The target was the YwpF-like protein of Priestia koreensis.

Target sequence: MKTFKLVALTVVVGEENENRHPIELLDGLIINQEDGENHWTIEALVESKYVELFQELDQEKQPFTIQATITKSSNDPATFKVSVAKITVFEHTVSILLDGILLARKLSIAETILEDLISRGLEGEQLLEHFKERIHYKTIPHSK

Starting nanobody, numbered sequentially along the chain: EVQLVESGGGLVQAGGSLRLSCVASGIIIEKTILAWYRQPPGNERDWVATIFSRTPLYADSVKGRFTVSRDNAKNTLYLQMNSLEPEDTATYYCWDFKRNIWGQGTLVTVSS

In silico complex, binder last:
């Protein structure tokens, strides 16, 4: 297991990471479990005014997307799919424990399309046909 | 059917003030996490402020100048903007955090 400094945390909502909500950290850690399953743990210490936001994100235990800047502020953010594992309330601060997986940082257009189609359950000939259609659509201007 | 409608944008001189309104229907704003975002011309949408039950959060760039508040009787969220700078020029949007619903936006132009 490897532990890193969590420098910045942003909650991302909506498709394509359009709606970013920065989280003001008092402190933070991010841990690679190194378990072969791509499991990561994020601990964020924040002011107590953030309790309602994370309680809402924890509703129905739905996973959500975050961007985390690790080690130093000049690093590009990494994207994780996480859920709330624990909310610990102290007098003026709250510890938020998130569990999840690191998403692939940057995929080519082809890899992004392929990953989407596989996640929808397509395989074999159907996967190939839809992949060709999606690649062709993305590479041709939409003049019509 | 949730709807958010922003208003109060316009042209204002640097150093001036403006108050934006976001009228909500189909939700009760007192029980809803709402936020203000802004999109400067040619740029990505930026977070401005978020209000929970009673505790607001602000982006560093607007702390001390902008104040978010609400009128529960009118189901309306406000953004009071003071000490406006040309960098505050943007379309301002009201946003429902949970439902991912946006208003149509209201344009604020700050002239030097």
């Amino acid at each position: 297991m490897k532990t890193f400094k969590l420098v910045a945390l942003t909650v991302v909502v909506g498709e394509e990471n359009e709606n970013r909500h920065p989280i003001e950290l008092l402190d933070g850690l991010i841990i690679n479990q190194e378990d072969g399953e791509n499991h990561w743990t994020i601990e964020a210490l924040v002011e107590s005014k953030y309790v309602e936001l994370f309680q809402e994100l924890d509703q129905e235990k739905q996973p959500f997307t975050i961007q985390a800047t690790i080690t130093k502020s000049s690093n590009d953010p990494a994207t994780f799919k996480v859920s709330v594992a624990k909310i610990t309330v102290f007098e003026h601060t709250v510890s938020i424990l998130l569990d999840g997986i690191l998403l692939a940082r940057k995929l080519s257009i082809a890899e992004t399309i392929l990953e989407d189609l596989i996640s929808r359950g397509l395989e074999g000939e159907q996967l190939l046909e839809h992949f060709k259609e999606r690649i062709h659509y993305k590479t041709i201007p939409h003049s019509k | 059917e949730v709807q958010l409608v922003e208003s109060g944008g316009g042209l204002v001189q640097a150093g001036g003030s403006l108050r934006l309104s976001c009228v909500a229907s189909g939700i009760i704003i007192e029980k809803t996490i709402l936020a203000w975002y802004r999109q400067p011309p040619g740029n990505e949408r930026d977070w401005v402020a978020t209000i929970f039950s009673r505790t607001p959060l602000y982006a560093d760039s607007v702390k001390g100048r902008f104040t978010v508040s609400r009128d529960n009787a009118k189901n309306t969220l406000y953004l009071q903007m003071n000490s406006l700078e040309p960098e505050d020029t943007a379309t301002y949007y009201c946003w429902d955090f949970k439902r991912n619903i946006w208003g149509q936006g209201t344009l604020v132009t700050v002239s030097s």

All structures and mutation effects described here were computed, and none was measured.

The first variant carried F52A in CDR2, where the phenylalanine had packed against E52 and L53 of a target helix. It outperformed the starting design in silico by a large margin and became the template. The alanine kept only the contact with target E52, and binder F97 lost touch with target V13. The gain despite these losses suggested that the ring had crowded the helix.

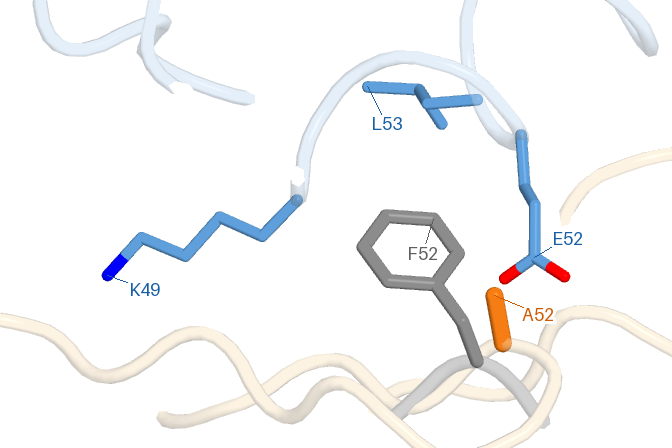
F52A near target K49, E52 and L53, with the old side chain in gray, the new one in orange and target residues in blue. These views use one predicted model apiece and draw its polar contacts as dashes; only those that persist from model to model count as bonds in the text.

T50F replaced a CDR2 threonine that hydrogen-bonded to H21 on a target strand. The result was a large predicted loss, and the nanobody could not be placed reliably. Phenylalanine lacks the hydroxyl for that bond and was probably too bulky as well.

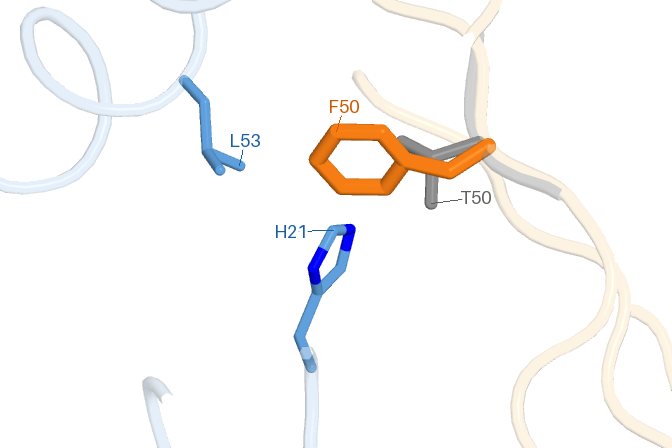
T50F overlaid on the template's pose, with target H21 and L53.

L57F changed the CDR2 leucine that rested on target K49 and Y50. Predicted affinity was much lower. The ring kept those contacts and reached target H21, but across the interface binder F97 lost target L53 and E56, and binder K98 also lost E56. The larger side chain may have levered CDR3 away from the helix.

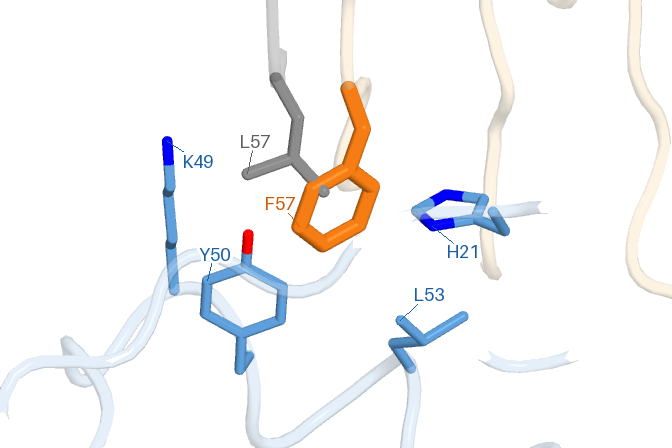
L57F with target H21, K49, Y50 and L53.

L57E put an acid in place of the same leucine, beside target K49 and Y50. This variant was predicted to bind far worse and had no dependable pose. A salt bridge to the lysine was conceivable, but nonpolar packing against its stem and the tyrosine ring apparently mattered more.

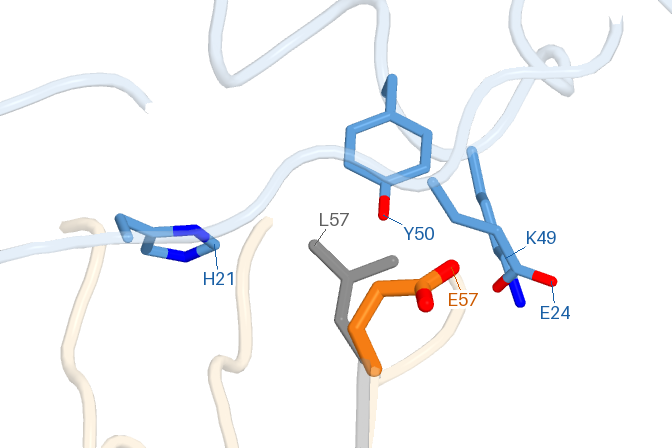
L57E overlaid on the template's pose, with target H21, E24, K49 and Y50.

In CDR3, F97H replaced a phenylalanine that lay against target L53, E56 and L57. Predicted affinity was essentially unchanged, and the template was kept. The pose shifted: the histidine hydrogen-bonded to target E60, while binder I33 and A52 picked up helix contacts. These may have offset the lost phenylalanine packing.

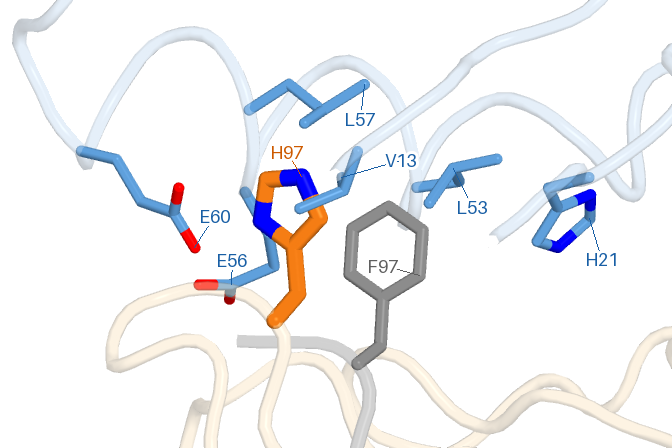
F97H with target V13, H21, L53, E56, L57 and E60.

T50Y returned to the binder threonine bonded to target H21. It underperformed severely in silico, and no trustworthy complex emerged. An aromatic ring fared poorly here even with a hydroxyl, which pointed to limited room or a need for a hydroxyl close to the backbone.

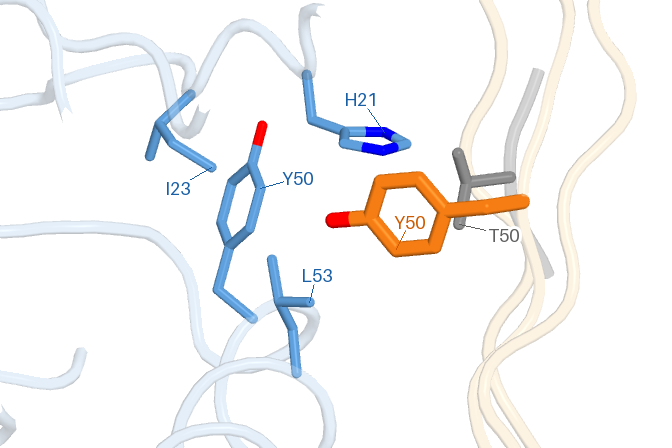
T50Y with target H21, I23, Y50 and L53.

L57Q exchanged the leucine on target K49 and Y50 for a neutral amide. A large predicted loss followed, with the binding mode left uncertain. Together with L57E, this suggested that polarity was unwelcome even without a charge.

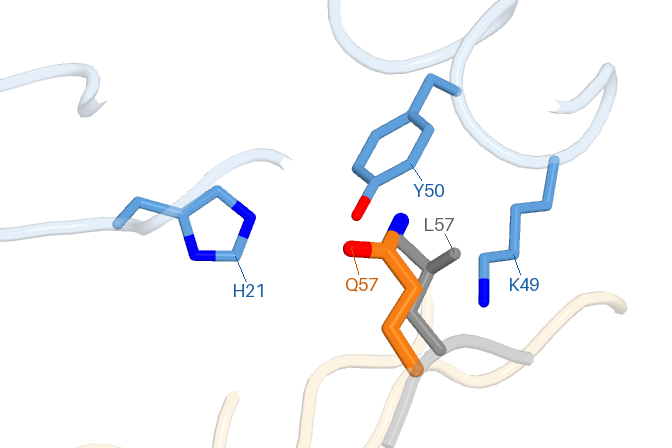
L57Q with target H21, K49 and Y50.

I33Y altered a CDR1 isoleucine that packed against the target helix at E56. Predicted affinity fell sharply, and the model settled on no credible pose. A broad, rigid ring may not have fitted so close to the helix.

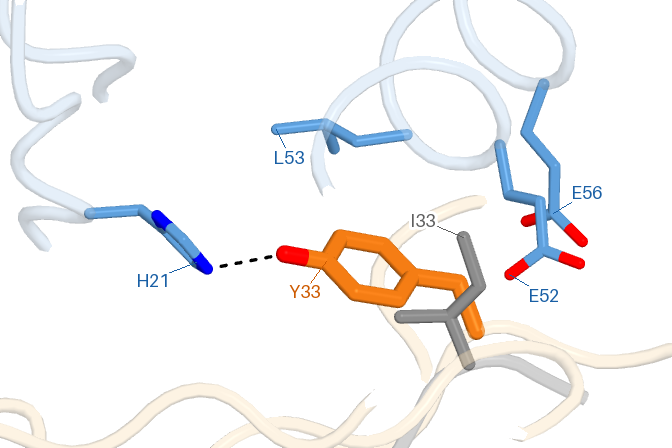
I33Y with target H21, E52, L53 and E56.

T55R lengthened and charged a CDR2 residue that had leaned on target K49. The variant was predicted to bind worse. Residue 55 traded that contact for a backbone hydrogen bond to target E52, and binder F97 and K98 lost target E56. Binder K63 also came near target K49, so crowding of positive charge may have contributed.

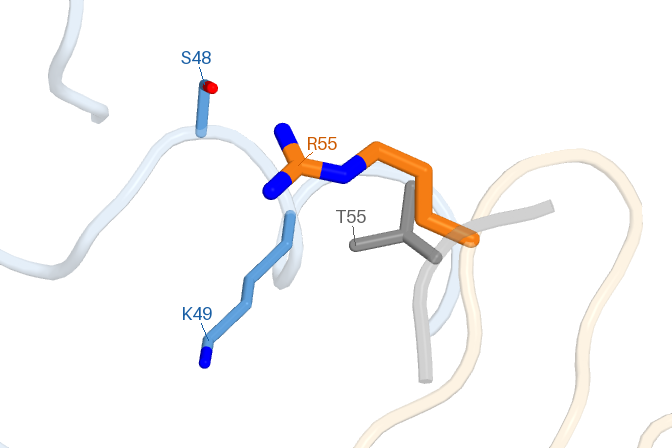
T55R with target S48 and K49.

L57I swapped the leucine against target K49 and Y50 for its isomer. It performed on a par with the template in silico and was not adopted. Isoleucine preserved both contacts, although binder F97 and K98 lost target E56. Similar size and hydrophobicity seemed to suffice.

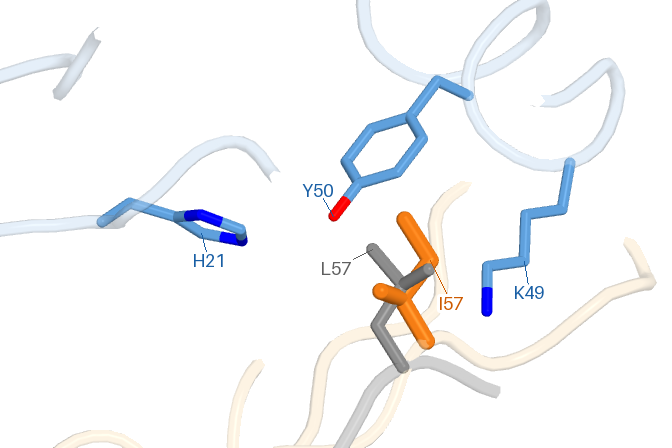
L57I with target H21, K49 and Y50.

P56T replaced a CDR2 proline that only grazed target K49. It brought a predicted gain and became the template. The threonine itself remained marginal, but binder R54 and T55 gained backbone hydrogen bonds to target E52, and T55 also bonded to the backbone of target K49. Removing proline's constraint probably let the loop settle against the helix.

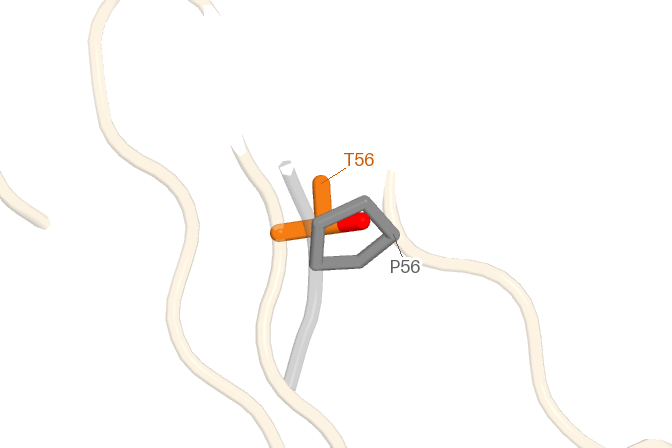
P56T, with no target residue close enough to be drawn.

L57S shortened the leucine that still packed on target K49 and Y50. The variant underperformed the new template by a wide margin in silico. Serine touched K49 but no longer Y50, and hydrogen bonds from binder W47 to target H21 and from the binder T55 backbone to target E52 disappeared, although binder S53 gained a bond to E52. Serine was probably too small and polar to brace the loop.

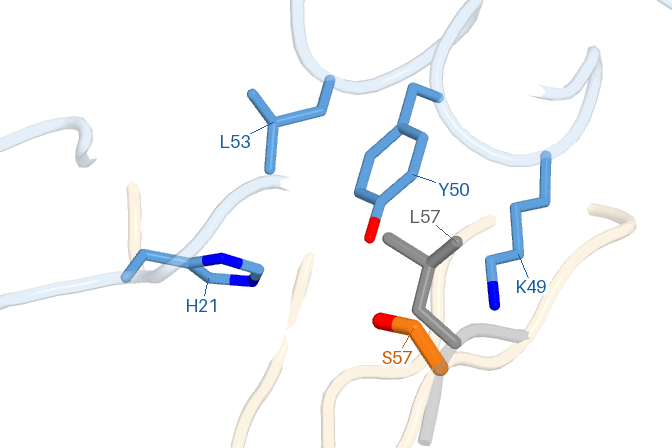
L57S with target H21, K49, Y50 and L53.

F97R put a positive charge where the binder's phenylalanine met target L53, E56 and L57. Predicted affinity was far lower, and no convincing pose was found. Despite the acids nearby, the two target leucines seemed to tolerate a compact ring, even histidine's, much better than a long charged chain.

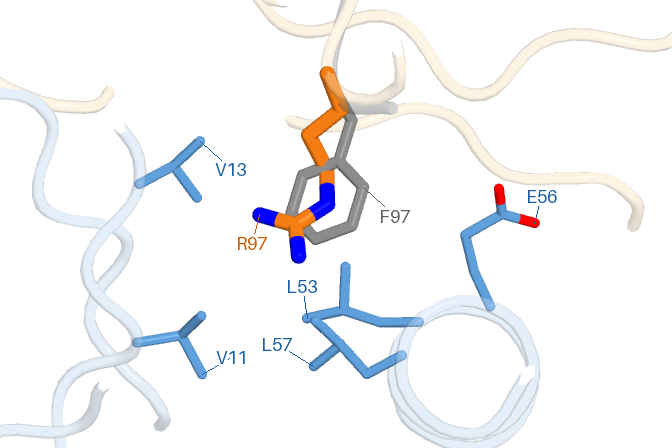
F97R overlaid on the template's pose, with target V11, V13, L53, E56 and L57.

I33M changed the CDR1 isoleucine, which by then touched target L53 and E56. This variant was predicted to bind better and took over as the template. Methionine held both contacts and extended to target E52. Binder L57 also reached target L53, and binder K98 hydrogen-bonded to target Q59. A slender, flexible chain could presumably follow the helix surface in a way tyrosine could not.

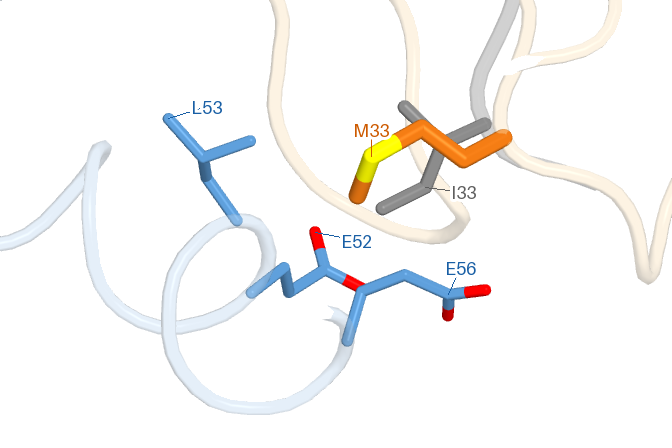
I33M with target E52, L53 and E56.

S53G removed the side chain of a CDR2 serine whose backbone hydrogen-bonded to target E52. The predicted loss was large. Glycine made scant contact with E52, and binder M33, T55 and F97 each lost an interaction with the helix. Since glycine retains the backbone atoms for that bond, added flexibility or altered loop shape was the likelier cause.

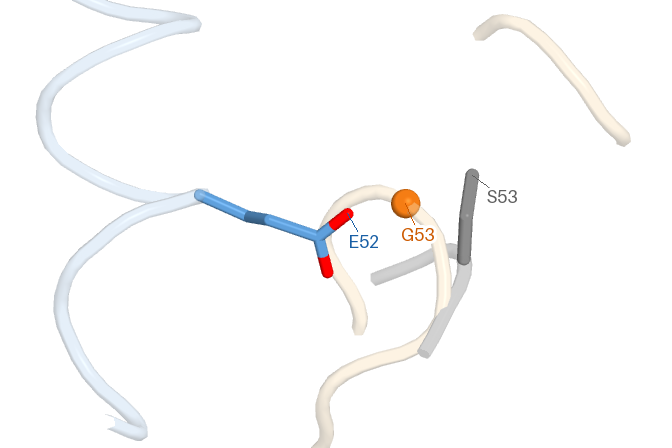
S53G with target E52.

L57I was tried again on the updated template, where the leucine contacted target K49, Y50 and L53. Predicted affinity stayed about level, so leucine was retained. Isoleucine kept K49 and Y50 but missed L53, while binder T55 added packing on target E52, perhaps in compensation.

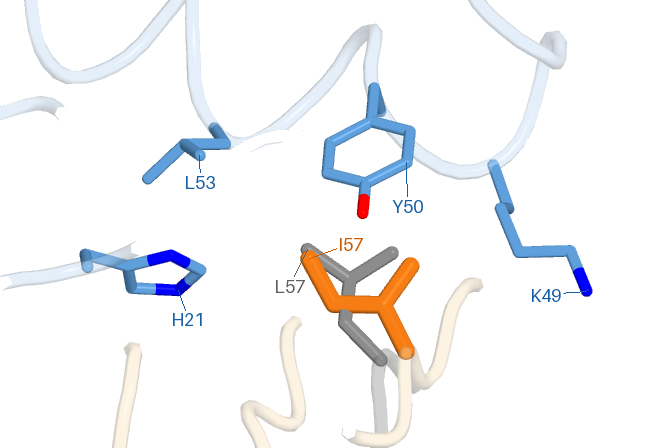
L57I with target H21, K49, Y50 and L53.

The best design overall combined I33M, F52A and P56T. It far outperformed the starting nanobody in silico, and its interface was modelled with confidence.

Final sequence: EVQLVESGGGLVQAGGSLRLSCVASGIIIEKTMLAWYRQPPGNERDWVATIASRTTLYADSVKGRFTVSRDNAKNTLYLQMNSLEPEDTATYYCWDFKRNIWGQGTLVTVSS

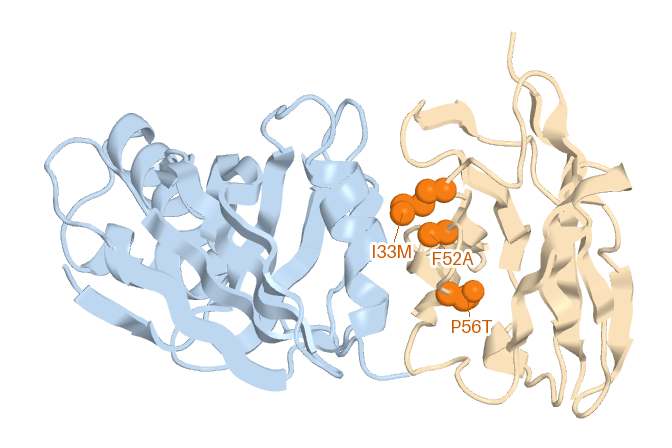
The final complex, with the target in pale blue, the binder in pale orange and the side chains that differ from the start as orange spheres.

The predictions favored a binder that fitted closely along the target helix from K49 to L57 while holding the strand residues around H21. In CDR2 they favored a small residue at 52, serine over glycine at 53, threonine over arginine at 55, and threonine over proline at 56, a combination that let the loop backbone hydrogen-bond to target E52. Binder position 57 preferred leucine or isoleucine against target K49 and Y50, and position 50 a small hydrogen-bonding threonine facing target H21. Along the rest of the helix, flexible, nonpolar methionine suited binder position 33, and phenylalanine or histidine suited 97.

Binder Y37, W47, W95, N100 and W102 contacted the target strands, and binder K63 formed a salt bridge with target E24, but these were never mutated, so their importance remained untested. The changes to avoid, by prediction, were aromatic rings at binder positions 33, 50, 52 and 57, polar or acidic residues at 57, arginine at 55 or 97, and glycine at 53.